An arginine on a helix of the target, an archaeal AsnC/Lrp ligand binding domain-containing protein, sits at the centre of this site, surrounded by the CDRs and framework of a nanobody (VHH).

Target sequence: MLFQICDTMNRVYVLVNVKRGTVKDVLKEISRLKGVSEVSIVSGRYDMFAKIEGESLPVITDTIINRIHKIVGVERTETLIALDLDITGEEGPAVRAF

Starting nanobody: QVQLQESGGGLVQPGGSLRLSCAASGSIESIDAVGWYRQPPGKQREWVATINSNGFKVYADSVKGRFAISRDNAKNTVYLQMNDLKPEDTAVYYCNAEDDGEDSWGQGTQVTVSS

Predicted complex (target, then binder):
Amino acid sequence: MLFQICDTMNRVYVLVNVKRGTVKDVLKEISRLKGVSEVSIVSGRYDMFAKIEGESLPVITDTIINRIHKIVGVERTETLIALDLDITGEEGPAVRAF
Amino acid sequence: QVQLQESGGGLVQPGGSLRLSCAASGSIESIDAVGWYRQPPGKQREWVATINSNGFKVYADSVKGRFAISRDNAKNTVYLQMNDLKPEDTAVYYCNAEDDGEDSWGQGTQVTVSS
């Protein structure tokens, strides 16, 4: 059995509230950011949903604090860090330890 | 700072197609975002499309479904496939690269949609 190497892709979801009339501008600016793999306008308590992926949680946190929070029109964010269950999909027999 | 050069502009009839190319002087693989803007005659420059380092693509409403952005990291080139062109698509098209908050711009390529 191989030891897992902790080199996984972190997934972070950011819920975003924006100033009225800025939704399209904020969507454009978030879409330009490194690590962003989805931006959607949503209904409910928040205006926008963004998915950010990366190998480094500190780098993702830096993007939120130093880029997303500084976008003109962004008023509030809530950050959700995806937690992976350790249910390893069985790899093919070729991954067995030698 | 990366240098950008656009090509592929020209005169096309309404309903026609063009593919714009944007060649970069260096690697675009790690650049935060590359995209296209356009400046119609007598108007402000407007955003068209963006592709970020993850391959996430976003389009302005006015071009969605007609334009497709793509990139080829091996060639350090970004493309804009423009289909079903309309007279209102007439503009100078500029390539843009944004890396760590700094923008680089090309010189622009003219696209004219006219009979």

Numbering is sequential along each chain, with no antibody scheme. That arginine is Arg32, not to be confused with the binder's Asp32. Beside it, CDR2 lies along the target loop Leu33 to Val36 and strand Ser37 to Val39, while binder acids pair with target Lys24 and Arg67.

All structures and binding changes here are computed by a model, not measured. Each step modifies the template, meaning the best design so far, and is compared with it.

## Step 1: A33F + N54D

Binder Ala33 rests against target Arg32, and Asn54 hydrogen-bonds to the backbone of target Gly35. With both replaced, the modelled interface deteriorates sharply. No reliable pose emerges, so crowding by the ring and loss of the amide donor are only possible causes.

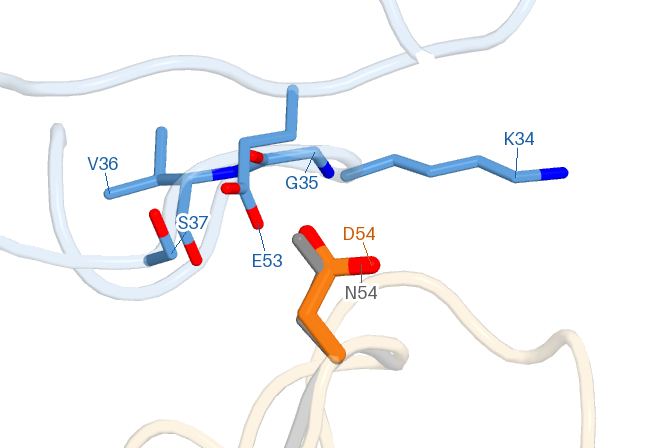
N54D overlaid on the earlier pose near target Gly35 and Val36, with the old side chain gray, the new one orange and target residues blue. These views use one predicted model apiece and draw its polar contacts as dashes; some don't hold up in repeat predictions, and the text doesn't count them.

## Step 2: A33W + S53D

Ala33 changes again, along with Ser53, which grazes target Lys34 and Gly35. The variant scores below the template. Its placement is uncertain, but an indole may not fit where a methyl meets Arg32.

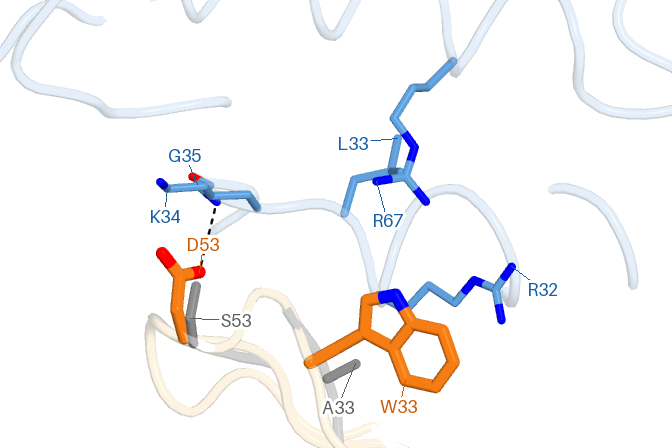
A33W + S53D near target Arg32, Lys34 and Gly35.

## Step 3: N96D + E98D

In CDR3, Asn96 hardly reaches target Arg32, while Glu98 lies against it and pairs with target Arg67. These substitutions are predicted to strengthen binding, and both enter the template. Each new aspartate forms a salt bridge to Arg32, and Asp98 keeps the one to Arg67. Better charge pairing probably outweighs a lost contact between binder Val58 and target Leu27.

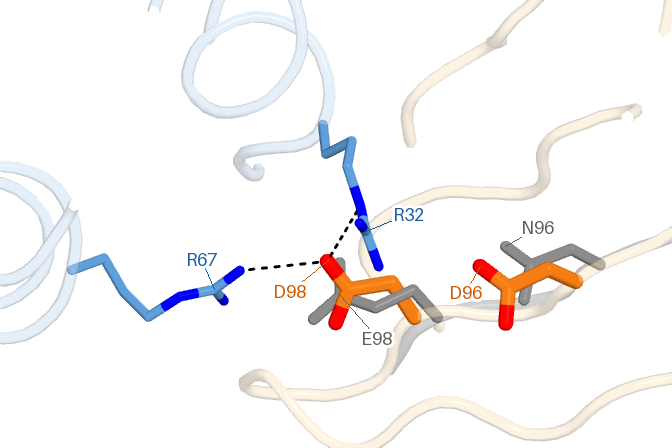
N96D + E98D beside target Arg32 and Arg67.

## Step 4: V34M + D98E

Binder Val34 has no stable target contact, whereas Asp98 bridges both arginines. The result scores level with the template, which is retained. Met34 also stays out of contact, and Glu98 gives up the bridge to Arg32. That bridge seems dispensable with Asp96 present, unless methionine masks a cost.

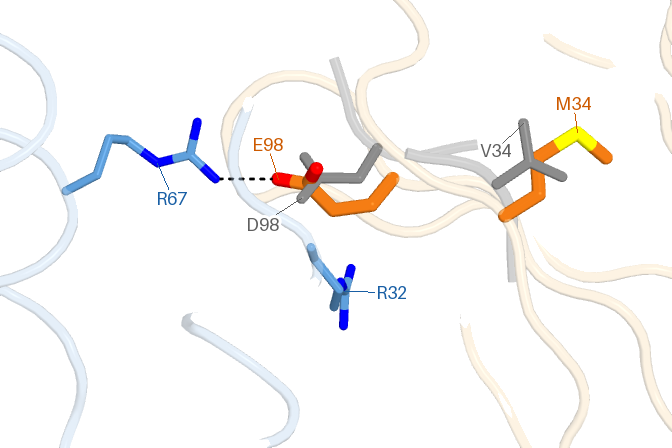
V34M + D98E with target Arg32 and Arg67.

## Step 5: A33F + D103E

Both original residues meet target Arg32, Ala33 by packing and Asp103 by a salt bridge. Replacing them is expected to reduce affinity greatly, and the binder cannot be placed reliably. Every aromatic tried at position 33 accompanies a loss, suggesting limited room, though none is tested alone.

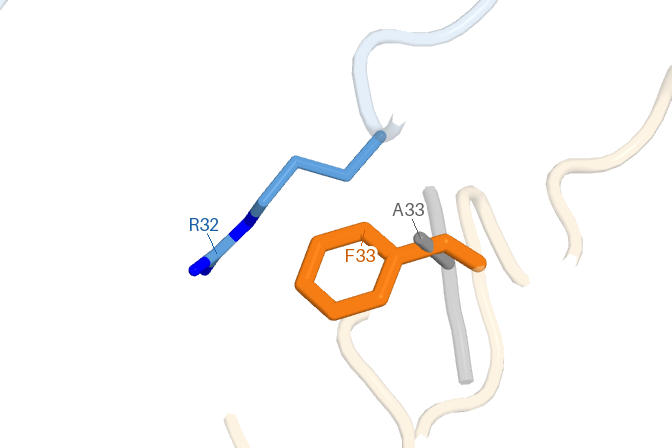
A33F next to target Arg32.

## Step 6: D100Y + G101A

Binder Asp100 and Gly101 only brush target Arg67. This variant scores far below the template. Tyr100 skims target Glu29, Ala101 has no lasting contact, and binder Asp96 and Asp103 lose their bridges to Arg32. The original pair may support a CDR3 shape that aims those acids, perhaps through glycine's flexibility.

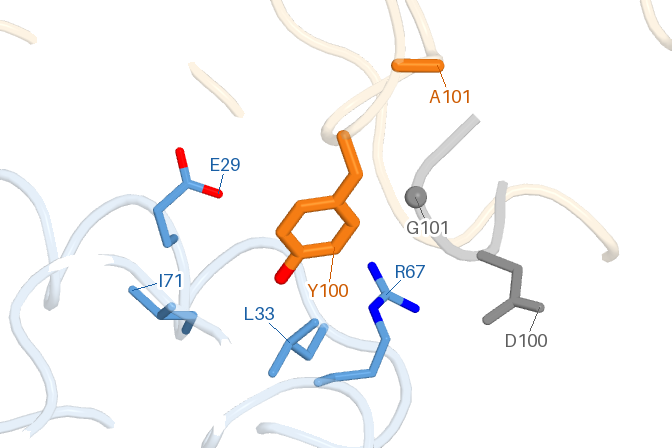
D100Y + G101A near target Glu29 and Arg67, with the old binder overlaid on the new pose.

## Step 7: N52Y + D96E

Binder Asn52 touches target Arg32 and hydrogen-bonds to the backbone of target Leu33 and Val36, while Asp96 pairs with Arg32. Predicted binding weakens severely. With no dependable pose, the contacts cannot show which substitution is responsible.

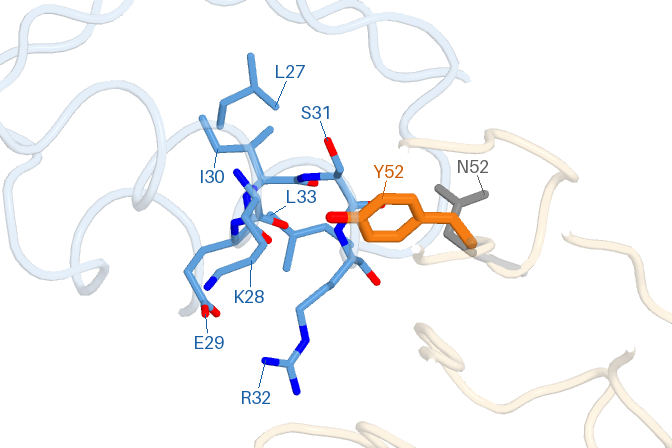
N52Y overlaid on the earlier pose near target Ser31, Arg32 and Leu33.

## Step 8: N52D + N54D

Both asparagines face the target loop, Asn52 bonding to its backbone and Asn54 lying against Gly35. Making them acidic causes the modelled interface to deteriorate badly, leaving the pose unresolved. Aspartate is similar in size but cannot donate side-chain hydrogen bonds, so it probably suits backbone carbonyls poorly.

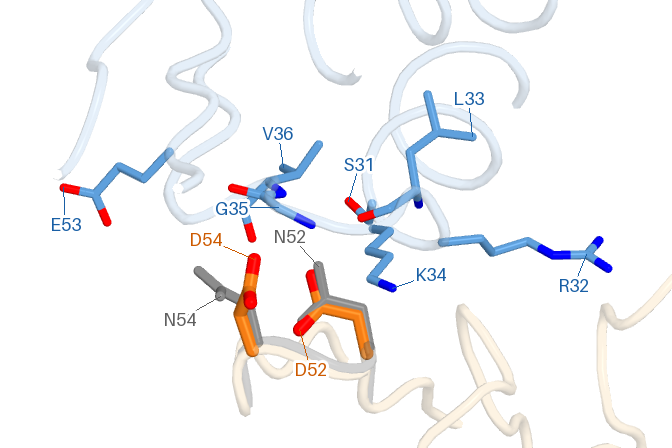
N52D + N54D overlaid on the earlier pose along target Ser31 to Val36.

## Step 9: N52Y

Now only Asn52, with its bonds to the target backbone, is replaced. The variant scores far below the template and again has no trustworthy pose. This substitution alone could therefore explain step 7. Taken with step 8, it suggests the position needs a compact, neutral hydrogen-bond donor.

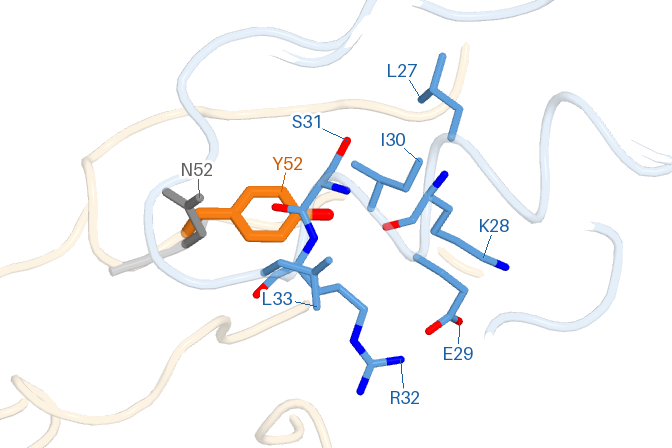
N52Y alone, overlaid on the earlier pose beside target Leu27 to Leu33.

## Step 10: K57I

Binder Lys57 makes no consistent contact with the target. Isoleucine here is expected to enhance affinity and is carried forward. It makes no steady contact either, although binder Asn54 gains a hydrogen bond to the backbone of target Val36. Any benefit looks indirect, perhaps from a β-branched residue steadying CDR2.

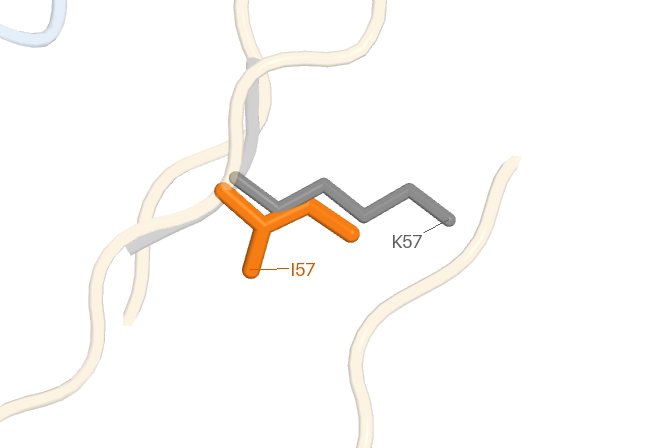
K57I, with no target residue close enough to draw.

## Step 11: D96N + D98E

This reverts the aspartates that both bridge to target Arg32. The modelled interface deteriorates. Asn96 scarcely reaches that arginine and Glu98 bridges only to Arg67, though binder Tyr37 picks up a hydrogen bond to Arg32. Since D98E is tolerated in step 4, the charge at 96 is likely the more important loss.

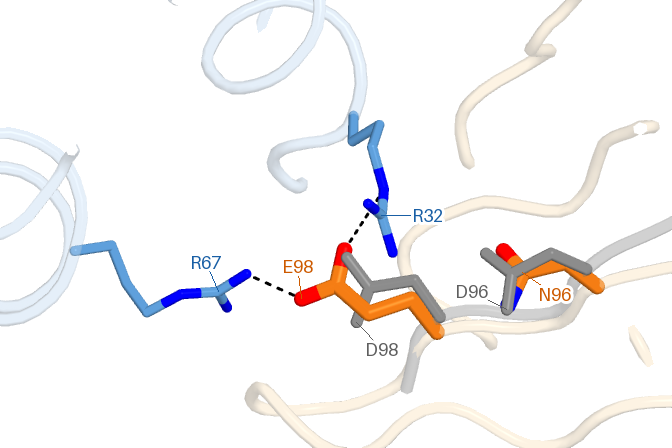
D96N + D98E facing target Arg32 and Arg67.

## Step 12: F56Y

Binder Phe56 lies across target Ser31 and Val36 to Val39. Tyrosine scores above it and joins the template. The ring keeps most of that packing and adds a hydrogen bond to the Val39 backbone, presumably because its hydroxyl reaches an exposed polar group on the strand.

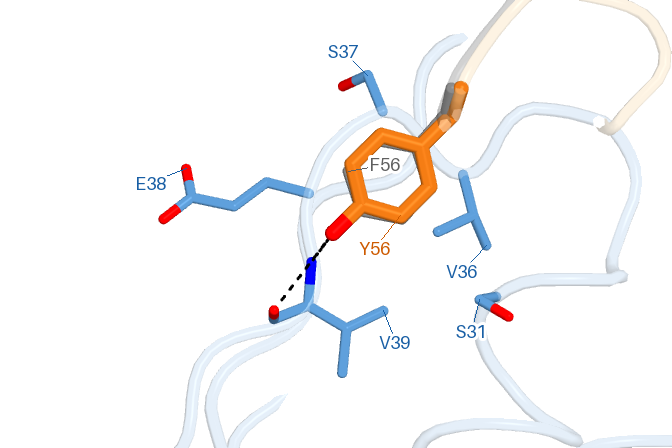
F56Y against target Ser31 and Val36 to Val39.

## Step 13: S53Y

Binder Ser53 sits at the fringe of target Lys34 and Gly35. Predicted binding is essentially unchanged with tyrosine, so serine stays. The ring leans on Lys34, but binder Asn54 loses its bond to target Val36, and the effects may cancel.

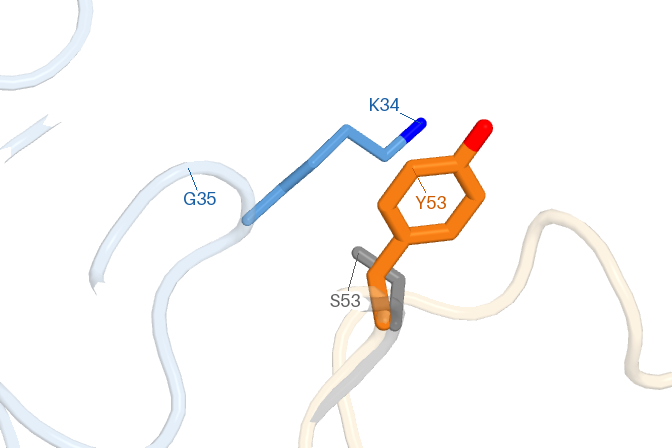
S53Y beside target Lys34 and Gly35.

## Step 14: D32P

In CDR1, Asp32 forms a salt bridge with target Arg67. Proline is predicted to weaken binding substantially. It touches target Lys34 instead, and binder Asn52 no longer packs against Arg32. The lost charge, proline's restricted backbone, or both could be responsible.

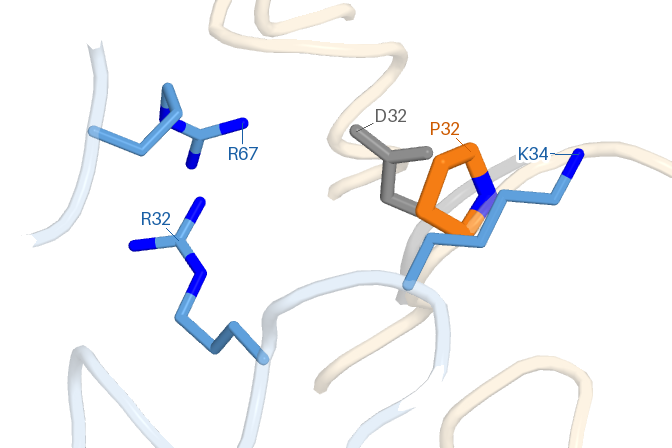
D32P among target Arg32, Lys34 and Arg67.

## Step 15: T50Y + D98Y

Binder Thr50 and Asp98 both contact target Arg32, with Asp98 forming salt bridges to it and Arg67. The modelled interface improves, and both tyrosines are kept.

Tyr50 packs against target Lys28 and Arg32 and hydrogen-bonds to the latter, while Tyr98 also lies against Arg32. Binder Asp100 now pairs with Arg67, which Asp32 releases. Binder Tyr37 bonds to Lys28, and Val58 regains target Leu27. Aromatic rings suit arginine's flat guanidinium group, and Asp96 and Asp103 probably supply enough countercharge, but neither substitution can be credited separately.

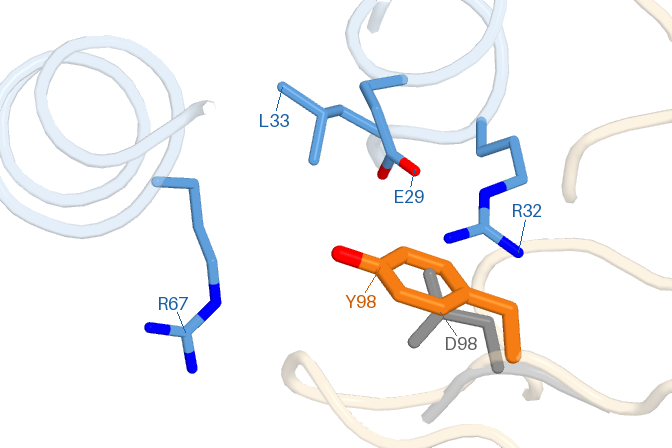
D98Y near target Glu29, Arg32, Leu33 and Arg67.

## Step 16: S53D

Binder Ser53 now makes only glancing contact with target Lys34. Aspartate scores about the same and is not adopted. It packs against Lys34 and bonds to the backbone of target Gly35, but Asn52 and Asn54 lose hydrogen bonds to the target backbone, apparently an even trade.

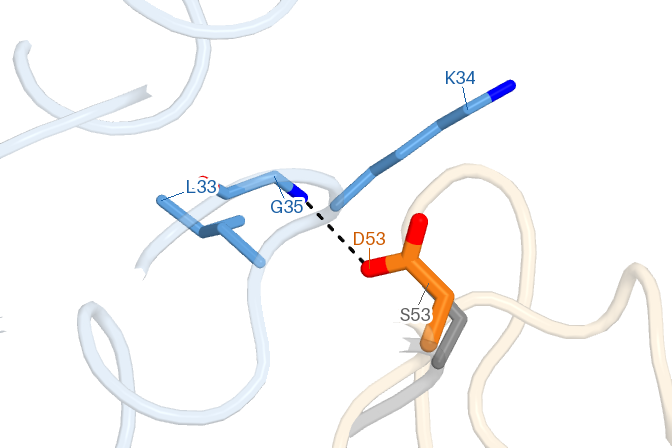
S53D alongside target Leu33, Lys34 and Gly35.

## The resulting design

The best design comes from step 15. It carries T50Y + F56Y + K57I + N96D + E98Y and scores far above the start, with a confidently predicted interface.

Final nanobody: QVQLQESGGGLVQPGGSLRLSCAASGSIESIDAVGWYRQPPGKQREWVAYINSNGYIVYADSVKGRFAISRDNAKNTVYLQMNDLKPEDTAVYYCDAYDDGEDSWGQGTQVTVSS

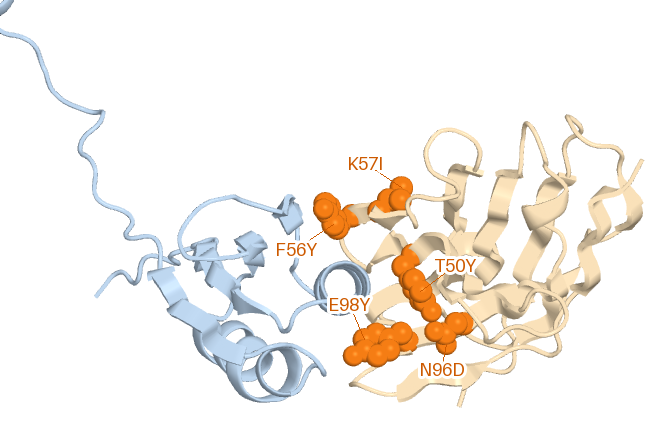
The final complex, with the target pale blue, the binder pale orange and side chains that differ from the start as orange spheres.

Around target Arg32, the predictions favor a mix of charge and packing: aspartates at binder positions 96 and 103, the tyrosine pair at 50 and 98, and a small residue at 33. Along the target loop and strand, they favor side chains that bond to backbone, namely Asn52, Asn54 and Tyr56, with Ile57 apparently helping indirectly. At the edges, binder Asp61 and Asp100 pair with target Lys24 and Arg67, Tyr37 and Trp47 meet target Lys28, and Val58 covers target Leu27 and Ser31.

Binder position 53 tolerates tyrosine or aspartate without predicted gain. The predictions argue against aromatics at 33, tyrosine at 52, acids at 52 and 54 together, proline at 32, and D100Y + G101A, where residues that scarcely touch the target may be positioning those that do.